The target is an endonuclease, or possibly one domain of it, from an archaeon of the TACK group. Its site is a largely aromatic patch formed by strands, a helix and neighbouring loops, with polar and charged residues at the rim. The binder is a nanobody, numbered sequentially rather than by an antibody scheme. All structures and outcomes here are model predictions, untested by experiment.

Target sequence: MVSEVVARRRNAFNVERRLVKLLSTNPENHVFRVPVSGVGEHFPDVFMVNNIEDRIVAFEVKVTSGKKVKIKGFQVSKLFRFLDAFKRYSKREAVLAVWFSSAQKWVFKRVDSLFSVDMVVTVEDESDWTPNVRLRGKA

Starting nanobody: EVQLVESGGGLVQPGGSLRLSCVGSGRIEDYFFIGWYRQAPGQEPEFLARIIFGYVLDYADSVKGRFTISRDLAKSTVYLQMDYLKPEDTAVYYCNALTFSSPGEAWGQGTQVTVSS

In silico complex, binder last:
Amino acid sequence: MVSEVVARRRNAFNVERRLVKLLSTNPENHVFRVPVSGVGEHFPDVFMVNNIEDRIVAFEVKVTSGKKVKIKGFQVSKLFRFLDAFKRYSKREAVLAVWFSSAQKWVFKRVDSLFSVDMVVTVEDESDWTPNVRLRGKA
Amino acid sequence: EVQLVESGGGLVQPGGSLRLSCVGSGRIEDYFFIGWYRQAPGQEPEFLARIIFGYVLDYADSVKGRFTISRDLAKSTVYLQMDYLKPEDTAVYYCNALTFSSPGEAWGQGTQVTVSS
């Protein structure tokens, strides 16, 4: 019981750090994991600022070993409230980032609505948002 | 609840300098951001500068080179050094912050800066 809670928190922490590492390969990105002690219903999991592109991105991050994940709308709607503090930035984006650990694959979904709409993301989905870094596919 | 208190406003001649202070009730490292806006009568609020996660400095193009944001961790204070002031800088200056402990932005009461002969 306690070890499962610790393992889930460690997995969430690890996947958030994976996203930070990916985004930070562009040196113009300033990327932060938000340190929230389990009361973070108001804040993104990861936050990125790029002052060259006049761009700010708020991420909700999920990890699964399965083939799909269900996301409650309220988990993503908080991103819009957070982004309202950054109206100076012309590009303000809310993004759901799902790491499918068995497939070793990110799926990124843009969140376009303030309304709490539940979402299902599958490992077969195409990303409709692309980070401003090169995703290292097989080359 | 974070509280922000501005000070340092006043009357200054063109070409002069002022340093504004914002004392916050939280530690500087507890802010997503803390910084400054200003608003002149009949105008929209204008972003000036902020410190994001205590580290990333962000300046409006209009004030780069004249304004400098800085911080003092021991005093939980953020400063806006304003140099080469012009009459167009006349406005109410507001401290503004977002913390981990609150879902909304905090705003100070504002401090008046008047640049005139």

The starting design is the first template, the running best against which each trial is judged.

Trial 1 makes the swaps F33Q, R50K and L98V. Binder Phe33 rests on target Ala85 and Phe86, Arg50 hydrogen-bonds to the Ala85 backbone, and Leu98 grazes that same alanine. Swapping these in is predicted to leave a weaker binder. The variant has no reliable pose, so its contacts are unknown, but a polar glutamine may be a poor cover for the target's Phe86 ring.

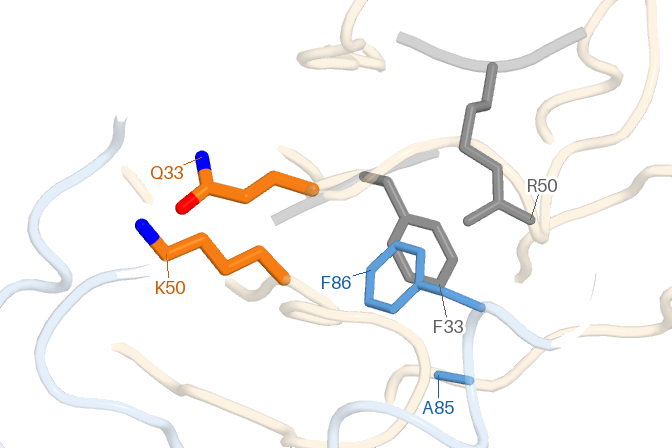
F33Q and R50K beside target Ala85 and Phe86, with old side chains gray, new ones orange and target residues blue. Dashes in these pictures mark polar contacts in a single prediction; the text follows the consensus of the predictions, so the two can differ.

Trial 2 tries V56I, D58E and P103E. Binder Val56 lies against target His30 and Phe32, while Pro103 brushes target His42. Binder Asp58 forms a salt bridge with target Arg88 and both packs against and hydrogen-bonds to Tyr89. Against the template, this set likely loses on binding. Its placement is uncertain. Glutamate keeps the charge at 58 but may overreach its partners.

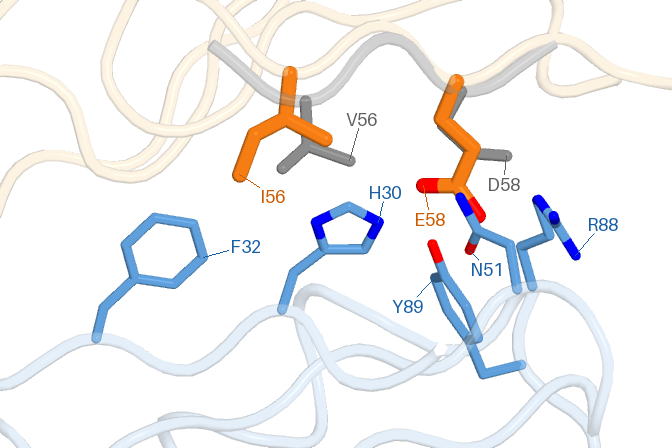
V56I and D58E on the template's pose, near target His30, Phe32, Arg88 and Tyr89.

Trial 3 pairs L98F with F100G in CDR3. Binder Leu98 only skims target Ala85, whereas Phe100 sits on target Val34 and Pro35. Following these swaps, the target is expected to be bound worse than by the template. No dependable complex emerges. Glycine removes a hydrophobic side chain and may loosen the loop, and a rigid ring may fit poorly at 98.

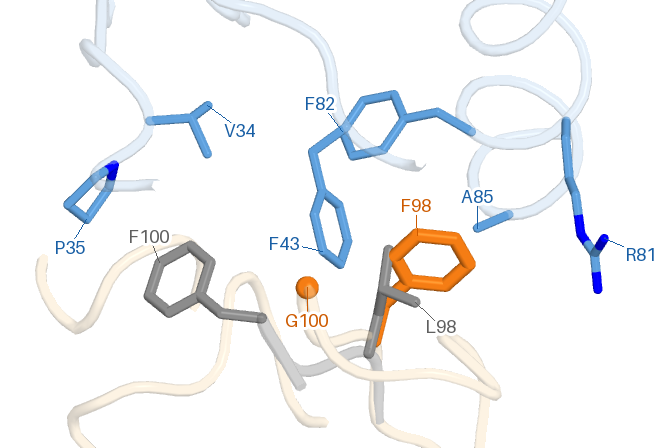
F100G and L98F on the template's pose, with target Val34, Pro35, Phe43 and Ala85.

Trial 4 brings F53G, D58S and S101T. Binder Phe53 covers target Phe32, Val34 and Phe47, Asp58 holds target Arg88 and Tyr89, and Ser101 has no lasting partner. With these swaps, the binder is expected to bind less tightly. The model cannot place it with confidence, plausibly because an aromatic anchor and the salt bridge go at once.

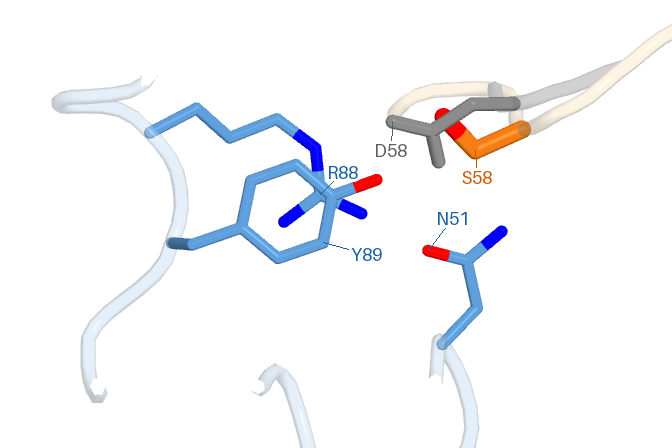
D58S on the template's pose, facing target Asn51, Arg88 and Tyr89.

Trial 5 combines F33R and L57A. Binder Phe33 meets target Ala85 and Phe86, and Leu57 just reaches target Asn51. Predicted affinity, with the template as reference, decreases. The pose is unresolved. Like the earlier glutamine, arginine may be too polar here, and it adds positive charge near target Arg88.

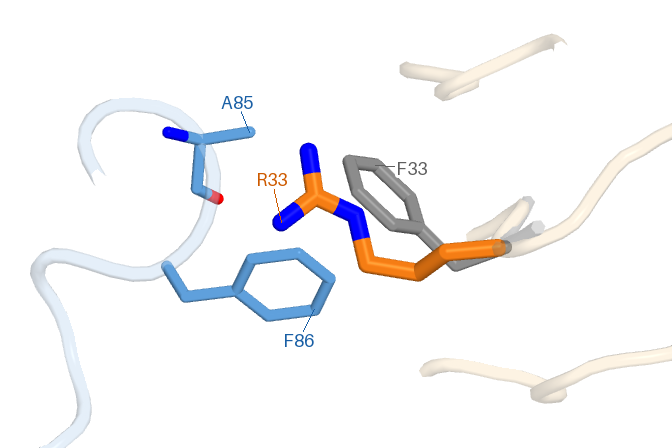
F33R on the template's pose, beside target Ala85 and Phe86.

Trial 6 tests V56K and F100I. Binder Val56 contacts target His30 and Phe32, and Phe100 contacts target Val34 and Pro35. Swapping in this pair should, by the model, leave a weaker binder. Without a trustworthy pose the cause is open: lysine puts a charge against the target's rings, and isoleucine may not match phenylalanine's reach.

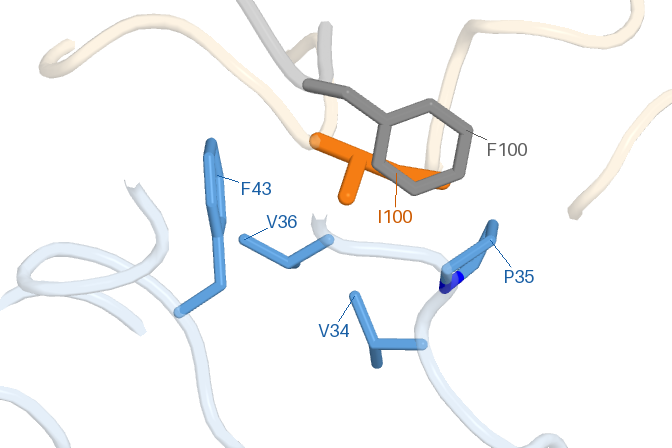
F100I on the template's pose, near target Val34, Pro35, Val36 and Phe43.

Trial 7 introduces F32L and L98M. Binder Phe32, in CDR1, lies among target Val34, Phe43 and Phe82, while Leu98 makes glancing contact with target Ala85. Against the template, the pair likely wins on binding. Leu32 leaves Val34 and nestles among target Phe43, Phe47, Phe82 and Phe86, and Met98 reaches Phe43. Binder Ile52 picks up target Phe47, though Asp58 loses its hydrogen bond to target Tyr89. These pliable aliphatic side chains probably fit between the target's rings better than their predecessors. Both swaps enter the template.

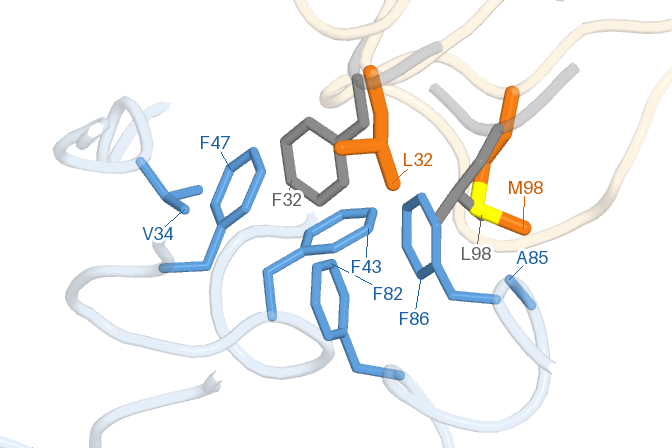
F32L and L98M among target Val34, Phe43, Phe47, Phe82, Ala85 and Phe86.

Trial 8 applies L32F and F33L. Binder Leu32 occupies the target's phenylalanine cluster, and Phe33 leans on target Ala85 and Phe86. Following these swaps, the target is predicted to be bound far worse than by the template. No credible pose remains. The result fits a preference for leucine at 32, although branched leucine at 33 may share the blame.

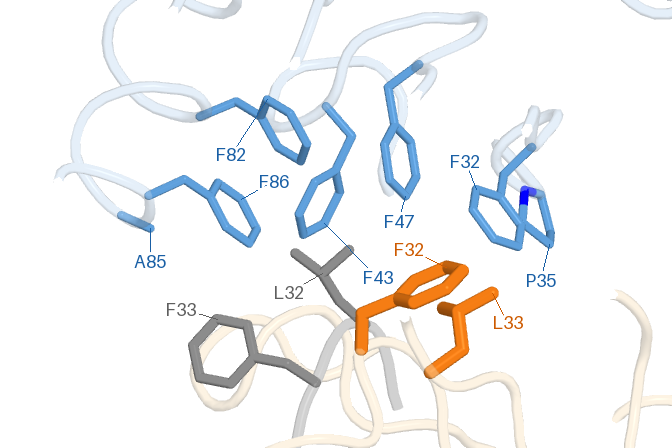
L32F and F33L with target Phe43, Phe47, Phe82, Ala85 and Phe86.

Trial 9 makes R50N, I52L and S101D. Binder Arg50 bonds to the backbone of target Ala85 and lies along Phe86, Ile52 touches target Phe47 and Phe86, and Ser101 grazes target Gly38 and Val39. With these swaps, the binder is expected to bind less tightly. Leu52 keeps both rings and adds target Val49, Asp101 skims Val39, and Asn50 has no stable partner. Binder Met98 gains target Ala85, while Asp58 stops packing on target Tyr89. Asparagine is probably too short to span the gap at 50.

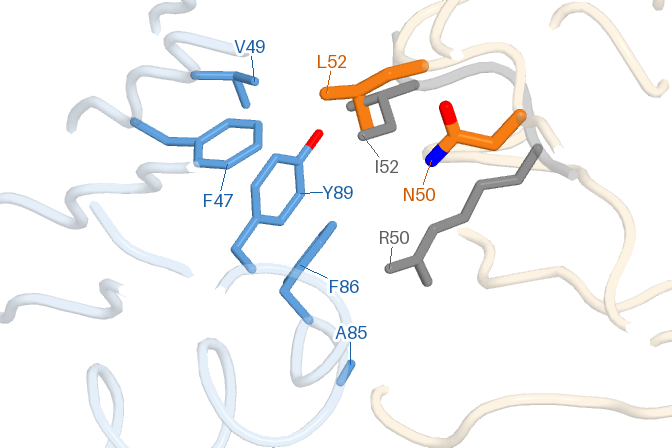
I52L and R50N near target Phe47, Val49, Ala85, Phe86 and Tyr89.

Trial 10 tries F53W, V56L and G104R. Binder Phe53 rests on target Phe32 and Phe47, Val56 meets target His30 and Phe32, and Gly104 makes no consistent contact. Computed affinity increases relative to the template. Trp53 extends to target Val34 and Pro35 and Leu56 to Val49, while Arg104 stays free. Binder Pro103 gains target Phe43, Glu105 gains Ala85, and Asp58 trades packing on Tyr89 for the hydrogen bond. Binder Leu32 and Ile52 both let go of target Phe86. Broader hydrophobic cover of the strands is a plausible reason, though no single swap can be credited. All three are carried forward.

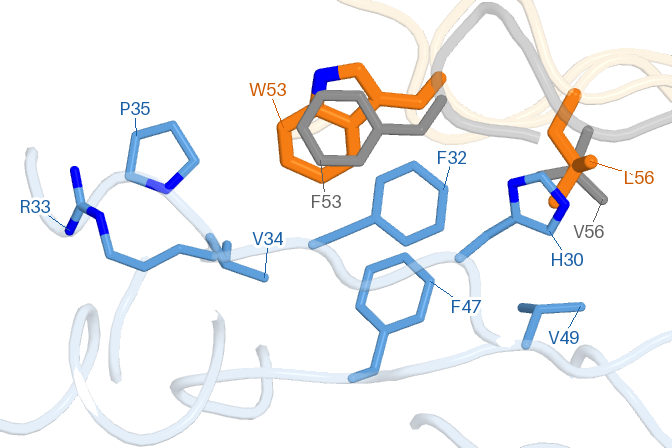
F53W and V56L over target His30, Phe32, Val34, Pro35, Phe47 and Val49.

Trial 11 alters CDR2 with I52G, Y55R and L56T. Binder Ile52 touches target Phe47, Tyr55 touches target Phe32, and Leu56 spans target His30, Phe32 and Val49. Swapping these in is predicted to leave a much weaker binder. The model finds no convincing arrangement, perhaps because so much nonpolar surface is withdrawn from the strands.

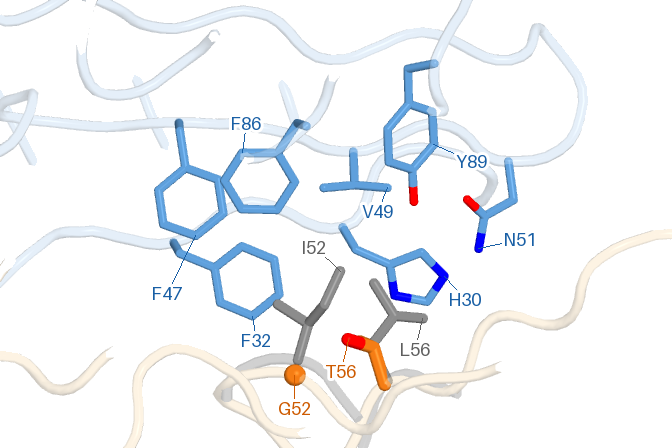
L56T and I52G on the template's pose, with target His30, Phe32, Phe47 and Val49.

Trial 12 pairs R50G with D58G. Binder Arg50 engages target Ala85 and Phe86, and Asp58 engages target Arg88 and Tyr89. Against the template, the pair likely loses heavily on binding. Its docking is unreliable. Glycines cannot supply these side-chain bonds at the rim, and they may also destabilize the strands flanking CDR2.

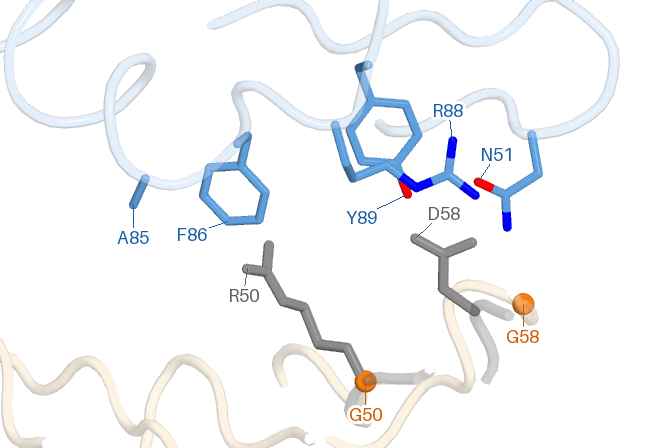
D58G and R50G on the template's pose, near target Ala85, Phe86, Arg88 and Tyr89.

Trial 13 tests W53F and Y55S. Binder Trp53 covers target Phe32, Val34, Pro35 and Phe47, and Tyr55 also meets target Phe32. Following these swaps, the target is expected to be bound about as well as by the template. Phe53 trades target Val34 for Arg33, and Ser55 only grazes target Phe32. Binder Leu32 and Ile52 regain target Phe86 and Phe100 gains Pro35, while Glu105 loses Ala85. Either ring seems adequate at 53, and Tyr55 looks dispensable. The template is unchanged.

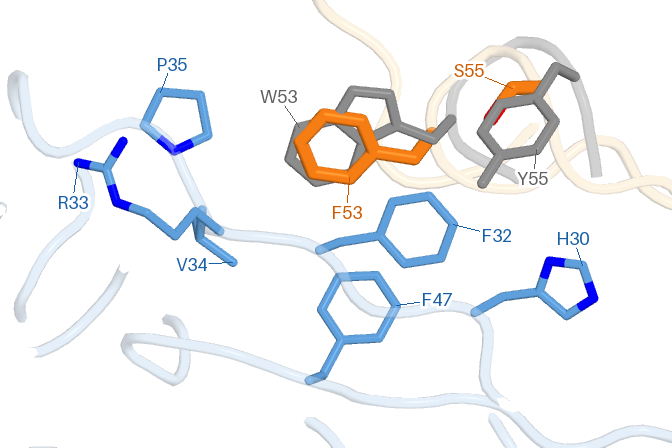
W53F and Y55S beside target Phe32, Arg33, Val34, Pro35 and Phe47.

Trial 14 combines I52W and W53F. Binder Ile52 sits on target Phe47, and Trp53 spreads from there to target Phe32, Val34 and Pro35. With these swaps, the binder is expected to bind far less tightly. No pose is secure. Since W53F was tolerated in the previous trial, suspicion falls on Trp52, which is probably too bulky for its niche.

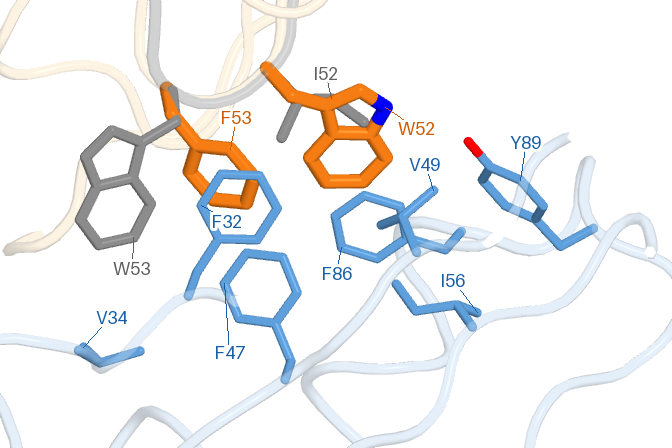
W53F and I52W on the template's pose, among target Phe32, Val34, Phe47, Val49 and Phe86.

Trial 15 brings F33M, R50M and S102K. Binder Phe33 and Arg50 both contact target Ala85 and Phe86, the arginine through a hydrogen bond to the alanine's backbone. Binder Ser102 has no regular partner. Predicted affinity, with the template as reference, increases. Met33 keeps target Phe86, Met50 gives up the hydrogen bond and lies against target Arg88, and Lys102 brushes Phe43. Binder Met98 gains target Phe82 and Phe86 and Pro103 gains Phe82, while Phe100 leaves Phe43. The flexible methionines may let CDR3 settle against the helix, and Met50 removes a positive charge near target Arg88. All three swaps join the template.

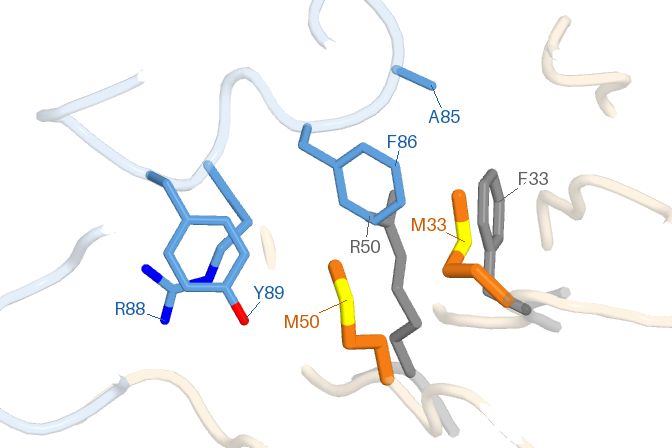
R50M and F33M beside target Ala85, Phe86, Arg88 and Tyr89.

Trial 16 makes L32V, S101F and E105D. Binder Leu32 contacts target Phe43, Phe47 and Phe82, Ser101 skims target Val39 and Phe43, and Glu105 rests on target Ala85. Swapping these in is predicted to leave a weaker binder. Val32 reaches only target Phe47, Phe101 finds no steady partner, and Asp105 keeps Ala85. Binder Met33 gains target Ala85 and Ile52 gains Val49, but Met50 loses Arg88 and Pro103 loses Phe82. Valine is probably too short to fill the aromatic cluster.

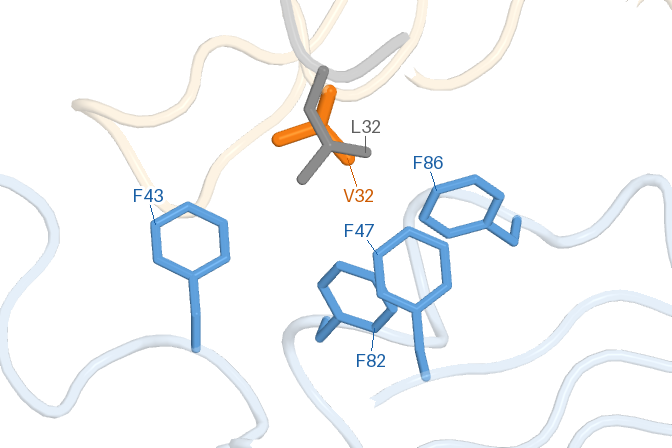
L32V facing target Phe43, Phe47, Phe82 and Phe86.

The best design overall comes from trial 15 and carries F32L, F33M, R50M, F53W, V56L, L98M, S102K and G104R. It is predicted to bind far better than the start, with a confidently modelled interface.

Final nanobody: EVQLVESGGGLVQPGGSLRLSCVGSGRIEDYLMIGWYRQAPGQEPEFLAMIIWGYLLDYADSVKGRFTISRDLAKSTVYLQMDYLKPEDTAVYYCNAMTFSKPREAWGQGTQVTVSS

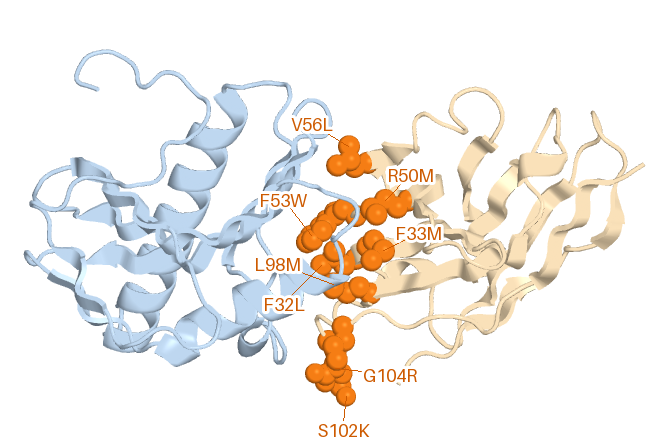
The final complex, with the target pale blue, the binder pale orange and side chains that differ from the start as orange spheres.

The predictions favor flexible hydrophobic side chains against the target's Phe43, Phe47, Phe82 and Phe86: leucine at binder position 32, isoleucine at 52 and methionines at 33 and 98, with Pro103 alongside. Over the target's strands they favor an aromatic ring at binder 53 and leucine at 56. At the rim, binder Asp58 pairs with target Arg88, which binder Phe47 and Met50 also pack against. Every variant replacing Asp58 fares worse, while the hydrogen bond from Arg50 appears expendable. Because swaps always come in groups, these preferences are inferences. The predictions argue against phenylalanine or valine at binder 32, polar residues at 33 or 56, tryptophan at 52, short side chains at 50, and glycine in place of a side chain that carries the interface.